# Reading an antibody interface with CutA

The target is the divalent-cation tolerance protein CutA from unclassified Candidatus Hadarchaeia.

Target sequence: MFSIVLTTVKDRREANRISRALVSEKLAACVSIIPNVSSVYRWQGRVEKSREMILVIKTATKKMERLTSRIRELHSYQVPEIISLKVQGGLPQYLKWLKESLD

Starting antibody Fv, with heavy chain (HC) and light chain (LC) each numbered sequentially: VH: QVHLVQSGSELKKPGASVKVSCKASGYTFTNSKMKWVRQAPGQGLEWMGWIFPGTGFTAYAQGFTGRFVFSLDTSVDTAFLEISSLKTEDTGIYYCATTDLRLLNTPHASTFSMTVWGRGTLVTVSS VL: QSVLTQPPSASGTPGQSVNISCSGSSSIDEESYVYWYQQLPGTAPKLLIYRNDERPSGVPDRFSGSKSDTSASLAISGLRSEDEADYYCATDADDGLNLLFGGGTKLTVL

Backbone model:
């Protein structure tokens, strides 16, 4: 089945580099880049804020282990956000394309 | 605490090889990238690249893709830098460095936020 | 390859402020992160500033960083004799996987 993986990156250069690598290596069928994200979180007793971009990565669930490892290799953050959501359903023609894009 | 202990200084002739070690402690070795930085005598810092102990993936800076090899022994939490076919221009101090997020204001800090450094290994290459 | 340019030297007297510049029109833009490293004589480098203007634990607030269009600056206020060191700026290299150091600035405290 299919998964959506979310990761946040520090800038446009990183977003493009990771997206191109994942798609060209067939670890993702598609990566959507959402710019201008403000992340608000608690860290070491303080509320902190970071400006980031979100990568929305569409992939097959069977690719998840290799995808996660590859993101860790390419990602500049020490501990990157890498979280996944199961795709419950979708347009059959799109899902077929998604599968074929990953072999 | 996070510590990086590097091997002692080396005196080599041109054409020889050297292997510098960097033993890590105080963190899970496979969770943090290990960076290598060179400094020739009287010169500035020069970025060499890094290795990720989690997968063994390496990234070499331009100019370090030939005679320079990063490697690991994860059973003893140690990273290595090997330099083959040594030249006199390889003379310098070789540092390893890593990141301890506990010293930083955000978990979103880049691996280039190198909060922990080894003391450096002097490699002298002379005829 | 991109270059980060720093003045080779800077000086100040104790108690004064000093700024060390780092320029790189092709290496620094509005999205770049700039780092600053201090190297005291005979020692390993120490991270002073990351993410343009943030200080790790243990770095006093008299060290501050700033970044604009194609340049960055390290400011040191309340200058002390122990601040005499080499200072390096750094940013992501063009490949996005590696780091690029500036040439370094030797700070003398007179």
């Amino acid at each position: 089945m299919f998964s959506i993986v979310l990761t946040t990156v520090k800038d446009r250069r990183e977003a493009n580099r990771i997206s191109r690598a994942l798609v060209s290596e067939k670890l993702a069928a598609c990566v959507s880049i959402i710019p201008n994200v403000s992340s608000v979180y608690r860290w070491q007793g303080r509320v902190e804020k970071s400006r980031e971009m979100i990568l929305v990565i569409k992939t097959a669930t069977k690719k998840m282990e290799r995808l996660t490892s590859r993101i860790r290799e390419l990602h500049s953050y020490q501990v990157p956000e890498i979280i996944s959501l199961k795709v419950q359903g979708g347009l059959p023609q799109y899902l077929k394309w998604l599968k074929e894009s990953l072999d | 605490q996070v510590h990086l202990v590097q091997s002692g200084s080396e005196l080599k002739k041109p054409g020889a090889s050297v292997k510098v070690s960097c033993k890590a402690s105080g963190y899970t070795f496979t969770n943090s990238k290990m960076k290598w930085v060179r400094q020739a005598p009287g010169q500035g810092l020069e970025w060499m690249g890094w290795i990720f102990p989690g997968t063994g993936f390496t990234a070499y800076a331009q100019g370090f893709t030939g005679r320079f090899v990063f490697s690991l022994d994860t059973s003893v939490d140690t990273a290595f830098l090997e330099i083959s076919s040594l030249k006199t221009e390889d003379t310098g101090i070789y540092y390893c460095a890593t990141t301890d997020l506990r010293l930083l204001n955000t978990p979103h800090a880049s691996t280039f936020s190198m909060t922990v450094w080894g003391r450096g290994t002097l490699v002298t290459v002379s005829s | 390859q991109s270059v980060l340019t720093q003045p080779p030297s800077a000086s100040g007297t104790p108690g004064q402020s000093v700024n060390i510049s780092c320029s790189g029109s092709s290496s620094i833009d509005e999205e770049s992160y700039v780092y600053w490293y201090q190297q005291l004589p005979g020692t390993a480098p120490k991270l002073l500033i990351y993410r343009n203007d943030e200080r790790p634990s243990g770095v006093p607030d008299r060290f501050s960083g700033s970044k604009s269009d194609t340049s960055a600056s390290l400011a040191i206020s309340g200058l002390r004799s122990e601040d005499e060191a080499d200072y390096y700026c750094a940013t992501d290299a063009d490949d996005g996987l590696n780091l690029l150091f500036g040439g370094g600035t030797k700070l003398t405290v007179l």

Nothing here has been measured: every structure and every effect on binding is a prediction.

## HC CDR3 and the surface around target Y41 and Q78

May I ask whether a mutant with HC P107→R and T111→N binds less or more avidly than the starting design? More avidly, by prediction. HC R107 rests against target Y41 and W43, as the proline does, and adds hydrogen bonds to target Y41 and the V79 backbone. HC N111 keeps the backbone pairing with target S76, while its side chain bonds to the backbone of target H75 and S76.

The added bonds plausibly outweigh a lost salt bridge between LC E31 and target R12, though neither substitution can be credited alone. Both carry forward into the running best.

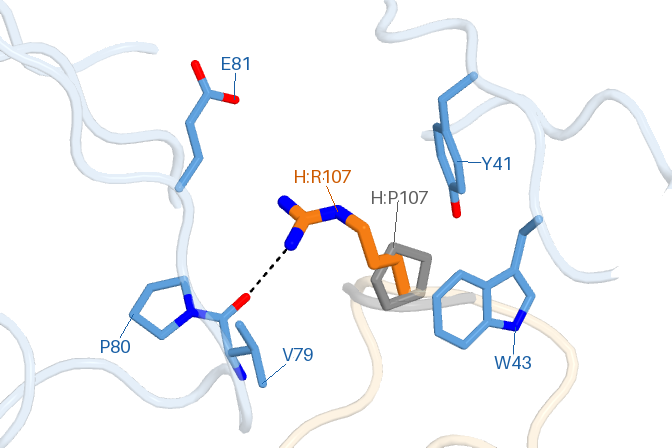
HC P107→R beside target Y41, W43, V79 and E81, with the old side chain gray, the new one orange and target residues blue. Here and below, any dashes link polar atoms that lie close in one sampled model; some don't hold up in repeat predictions, and the text doesn't count them.

How does a mutant with HC T106→M, A109→Y and S110→K stack up against the running best? Far behind it in predicted binding. The original residues supply, respectively, a hydrogen bond to target Y41, a backbone pairing with target Q78 and packing against target S76. The mutant cannot be placed reliably on the target, so its contacts are unknown. Three larger side chains may be too much for a closely fitted loop.

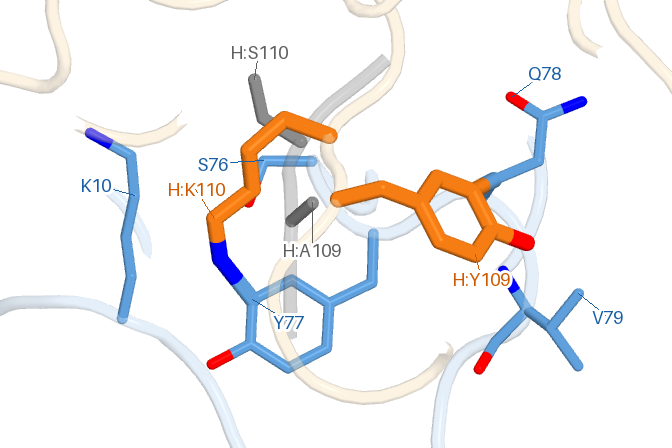
HC S110→K and A109→Y with target K10, S76, Y77, Q78 and V79.

Briefly: HC S110→T and predicted binding? It improves. Threonine keeps the contact with target S76 and also reaches target K10. It retains serine's hydroxyl and adds a methyl group, which may fill a small gap or steady the loop. This substitution joins the running best.

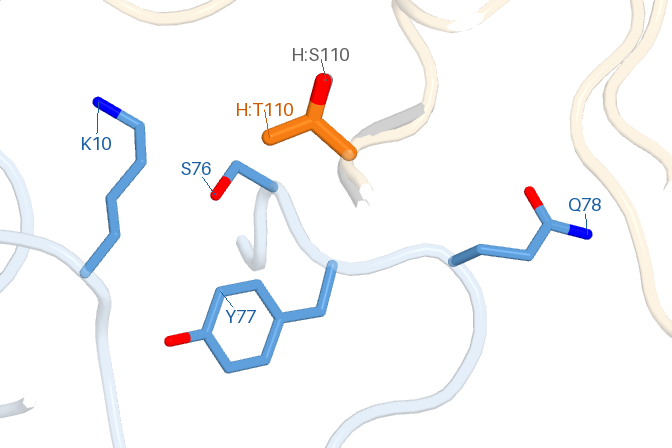
HC S110→T near target K10, S76, Y77 and Q78.

Tighter or looser binding after HC T99→H and L101→H? Neither, really, as modelled. HC H99 still lies against target Q78, and HC H101 keeps leucine's contacts with target W43, Q78 and V79. The HC H101 backbone gains a hydrogen bond to target Q78, but HC S32 and A109 lose theirs to the same residue. This looks like an even trade, and neither histidine is kept.

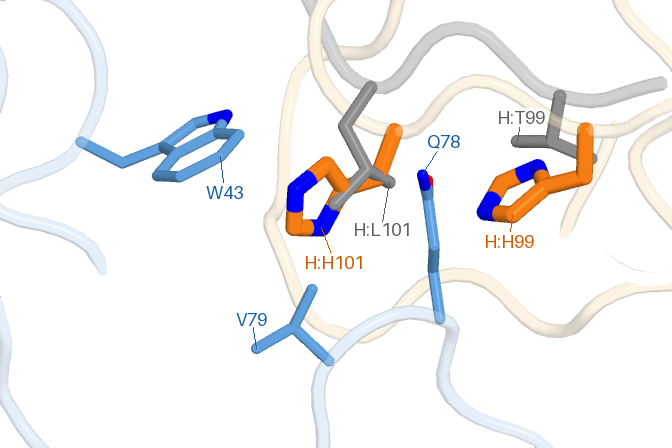
HC L101→H and T99→H with target W43, Q78 and V79.

I'm curious: do HC K33→Y, R107→P and H108→Q leave the target bound more firmly? No, far less firmly, the prediction says. HC K33 packs against target E73 and bonds to the backbone of target R72, E73 and H75, at a helix end where exposed carbonyls should welcome a positive charge. Tyrosine keeps only the bond to target R72.

HC P107 gives up the bond to the target V79 backbone. HC Q108 forms hydrogen bonds with target S50 and E52 but packs less widely than histidine. Any of these changes could contribute, and all are set aside.

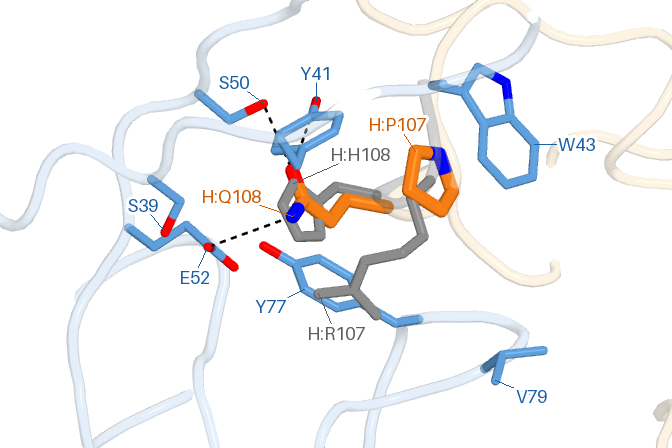
HC H108→Q and R107→P among target Y41, W43, S50, E52, Y77 and V79.

## The LC loops and the helix carrying target R13 and R17

Can you tell me whether the LC S32→T mutant binds less or more avidly than the running best? Equally avidly, as computed. Serine and threonine both merely graze target R13, so the extra methyl group probably has little to press against. The serine stays.

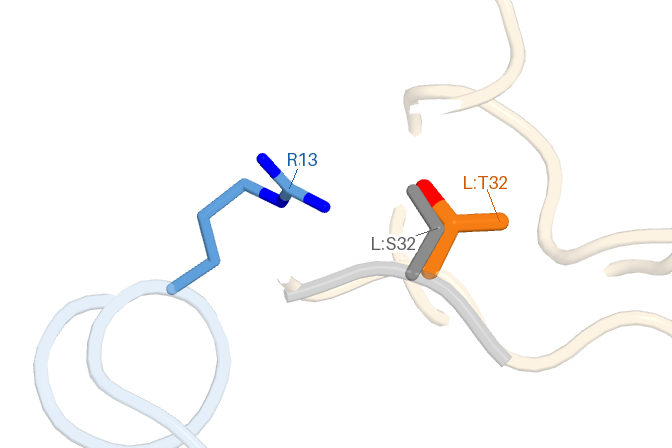
LC S32→T beside target R13.

Where does LC D53→N stand against the running best? Roughly level in predicted binding. Neither residue makes a lasting contact with the target, which may be why removing the charge matters so little. The substitution is not taken up here.

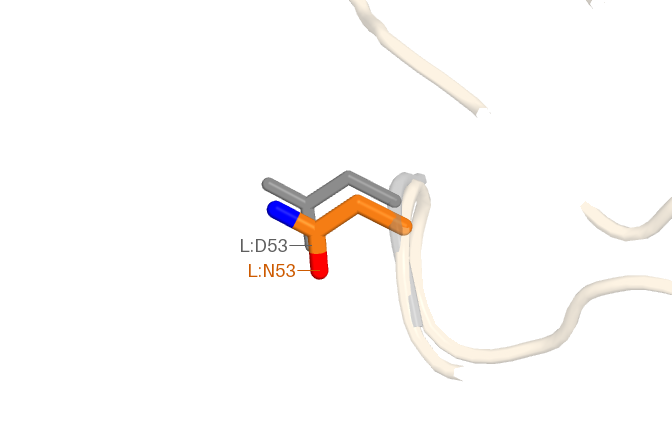
LC D53→N, with no target residue near enough to draw.

In a word or two: HC N105→L with LC D29→Q and L97→Q, and modelled binding? It suffers. HC position 105 only brushes the target with either side chain. LC Q29 loses the salt bridge that aspartate makes with target R13. LC Q97 leaves target L74, a natural hydrophobic partner for leucine, to pack and hydrogen-bond with target R17.

A new salt bridge from LC D92 to target R13 apparently fails to compensate. The costs cannot be separated, and the running best stands.

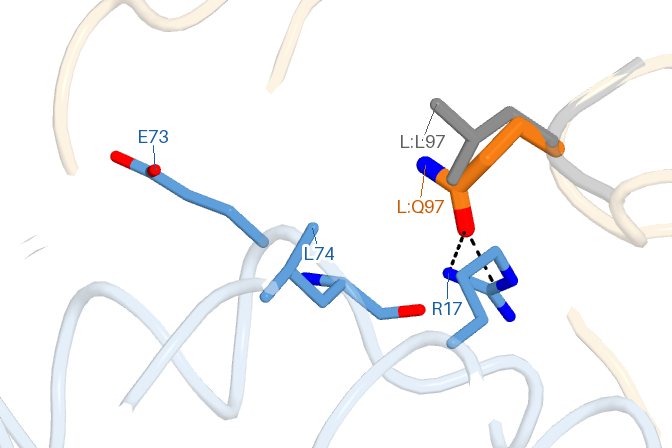
LC L97→Q with target R17, E73 and L74.

## The HC loops along target R72 to V79

Is binding tighter or looser with HC T30→E, HC N111→S and LC D53→N? Tighter, by prediction. HC position 30 only skims target R72 before and after, and LC position 53 remains out of steady contact. HC S111 gives up asparagine's side-chain bonds but keeps the backbone pairing with target S76 and now packs against target Q78. The HC T99 backbone also gains a bond to target Q78.

The smaller serine may let the loop settle, and the glutamate may feel the nearby arginine's charge. Only the LC substitution has been tested alone, with no clear effect, so the credit is uncertain. All three enter the running best.

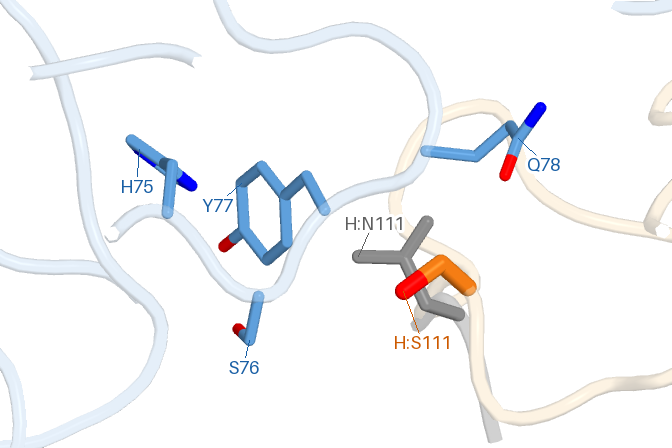
HC N111→S alongside target H75, S76, Y77 and Q78.

I would welcome your view: do HC K33→R, H108→Q and S111→F hold the target more firmly? No, less firmly, as modelled. HC R33 keeps the positive charge but loses the bond to the target H75 backbone and the packing against target E73. HC Q108 exchanges a hydrogen bond to target Y41 for one to target E52. HC F111 keeps its backbone pairing, but its packing moves from target Q78 to S76.

Shape may matter here as much as charge or polarity, though no single substitution can be blamed. None is kept.

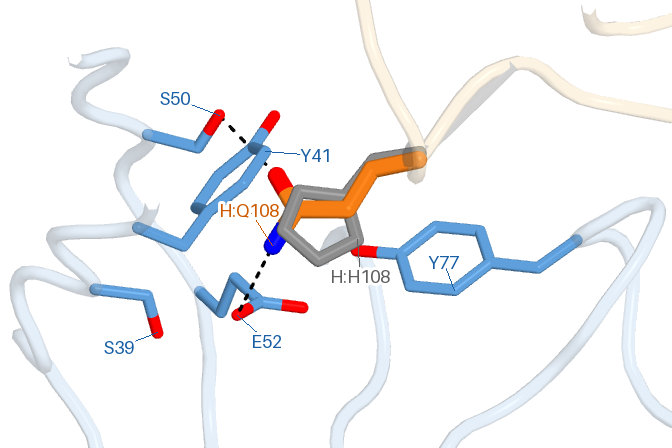
HC H108→Q among target S39, Y41, S50, E52 and Y77.

Would you say the HC F52→E mutant binds less or more avidly than the running best? Less avidly, in the prediction. Phenylalanine lies against target R72, and glutamate replaces that contact with a salt bridge. Meanwhile HC N31 loses its bond to target R72, and HC K33 loses its bonds to the backbone of target R72 and E73.

The ring seems to support a network worth more than the new charge pair, and an acid might also draw HC K33 away from the target. The phenylalanine stays.

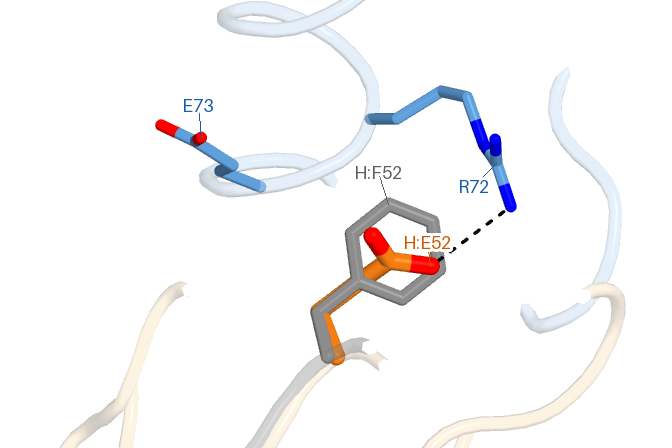
HC F52→E next to target R72 and E73.

How does HC T106→I compare with the running best? It falls behind in computed binding. Threonine forms a hydrogen bond with target Y41, whereas isoleucine, lacking a hydroxyl, leans on target V79. HC N105 gains contacts with target W43 and E48, but HC L101 loses target W43 and HC T99 loses its bond to target Q78. The small polar residue probably helps position the whole loop, and it is retained.

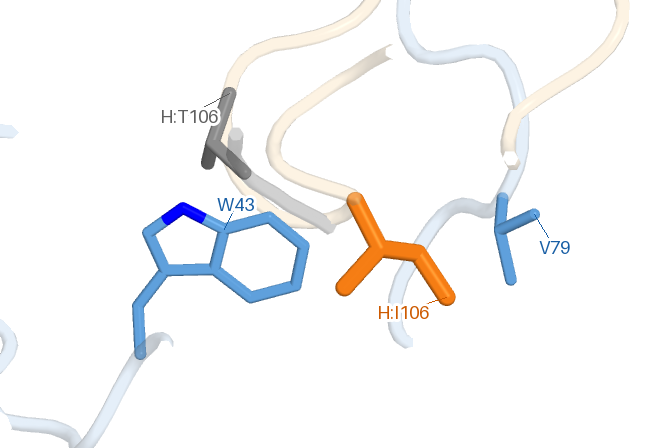
HC T106→I near target W43 and V79, with the old binder laid onto the new pose.

Briefly: HC N31→D and predicted binding? No real effect. A hydrogen bond to target R72 becomes a salt bridge, and HC H108 gains packing against target S50. A charged group costs more to pull out of water, which may cancel the added attraction. The running best keeps its asparagine.

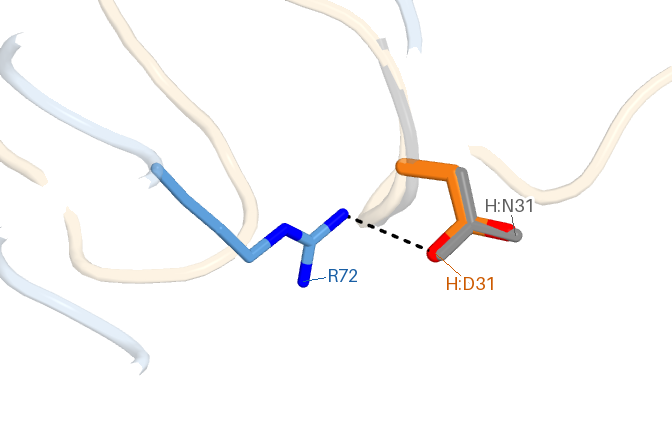
HC N31→D beside target R72.

Tighter or looser after HC R107→W and T110→S? Looser, as computed. Tryptophan covers target Y41, W43 and V79 but lacks arginine's hydrogen bond to the target V79 backbone. Serine only grazes target S76, where threonine packs against it. Because the serine reverses an earlier gain, we cannot tell how much of the loss, if any, belongs to tryptophan. Both are dropped.

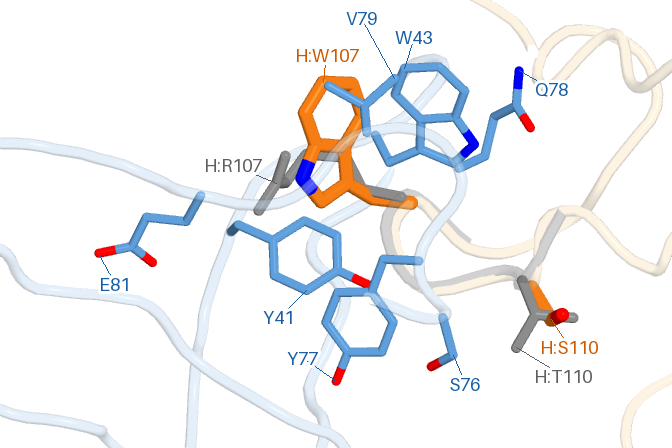
HC R107→W and T110→S with target Y41, W43, S76, Q78 and V79.

I wonder whether HC T55→Y with LC L97→G leaves the target more firmly bound: what do you think? No, much less firmly, by prediction. HC T55 touches target S69 and E73 and forms a hydrogen bond with the latter. Tyrosine lies against target S69 and R72 without that bond, and HC N31 and K33 lose their bonds to target R72. LC G97 has no side chain to meet target L74.

Together the substitutions appear to loosen the hold of both chains on the same helix, and neither is kept.

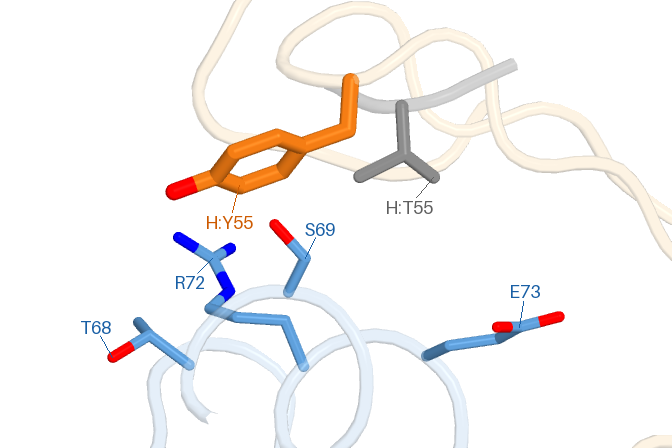
HC T55→Y near target T68, S69, R72 and E73.

May I ask whether HC N31→W with F52→E binds less or more avidly than the running best? Less avidly, as modelled. HC W31 gives up the hydrogen bond to target R72 and scarcely reaches target Q78. HC E52 again trades ring packing for a salt bridge with target R72, and HC K33 again loses its bonds to the backbone of target R72 and E73. The glutamate alone gives a similar result, so it could account for this one. The pair is set aside.

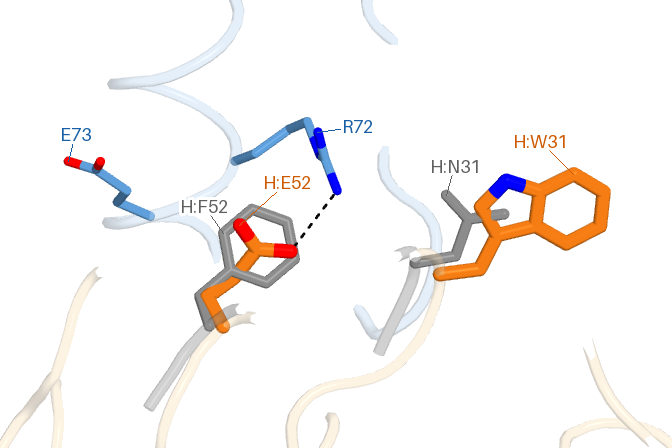
HC F52→E and N31→W with target R72 and E73.

How does a mutant with HC T99→F, L101→M and T110→G stack up? Far behind the running best in predicted binding. HC F99 still touches target Q78 but loses its backbone bond there, as does HC A109. HC M101 preserves leucine's packing and adds a backbone bond to target Q78, while HC G110 all but loses target S76.

Glycine may slacken the loop, or phenylalanine may displace it, although the earlier mutant with histidine at HC position 99 tolerates a ring. The cause is unresolved, and none of these carries forward.

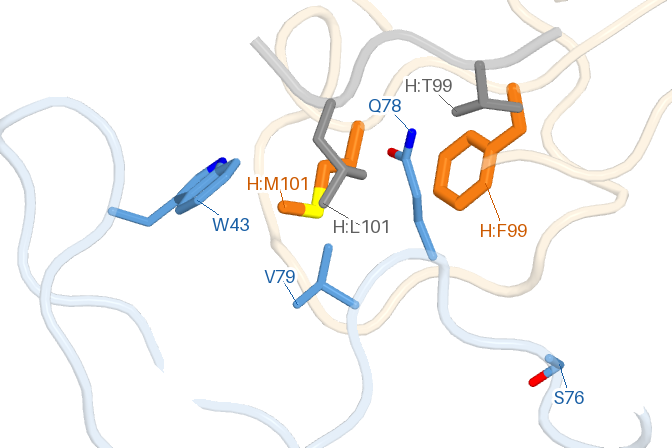
HC L101→M and T99→F with target W43, S76, Q78 and V79.

## The whole interface

The best design overall carries HC T30→E, P107→R, S110→T and T111→S, together with LC D53→N. It is predicted to bind far better than the starting design, and its interface is modelled with confidence.

Its sequence: VH: QVHLVQSGSELKKPGASVKVSCKASGYTFENSKMKWVRQAPGQGLEWMGWIFPGTGFTAYAQGFTGRFVFSLDTSVDTAFLEISSLKTEDTGIYYCATTDLRLLNTRHATSFSMTVWGRGTLVTVSS VL: QSVLTQPPSASGTPGQSVNISCSGSSSIDEESYVYWYQQLPGTAPKLLIYRNNERPSGVPDRFSGSKSDTSASLAISGLRSEDEADYYCATDADDGLNLLFGGGTKLTVL

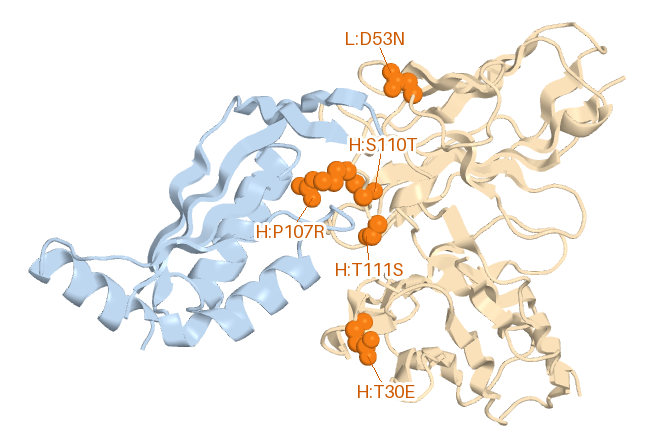
The whole final complex, with the target pale blue, the binder pale orange and side chains that differ from the start as orange spheres.

So what does CutA want from a binder? The predictions favor an HC CDR3 fitted closely to target Y41, W43 and S76 to V79, with the backbones of HC A109 and S111 paired to target Q78 and S76. Threonine has the most direct support, outperforming isoleucine at HC position 106 and serine at HC position 110. HC L101 supplies hydrophobic packing, while HC R107 and H108 combine contact with aromatic rings and hydrogen bonding, though the evidence for these residues and HC S111 comes from combined substitutions.

Along target S69 to H75, the favored arrangement has a lysine at HC position 33 bonding to the backbone, an aromatic ring at HC position 52 against target R72, and a small hydroxyl-bearing residue at HC position 55 for target E73. The LC adds a hydrophobic L97 for target L74, and acidic residues at LC positions 29, 31 and 92 for target R13 and K10.

The predictions argue against enlarging several of the small HC CDR3 residues at once, and against combinations that strip packing from HC position 110 or LC position 97. Conservative changes at the rim do little alone. A new salt bridge to target R72 is no automatic gain either: it is neutral from HC position 31, and unfavorable from HC position 52, where it comes at the expense of ring packing and neighboring hydrogen bonds.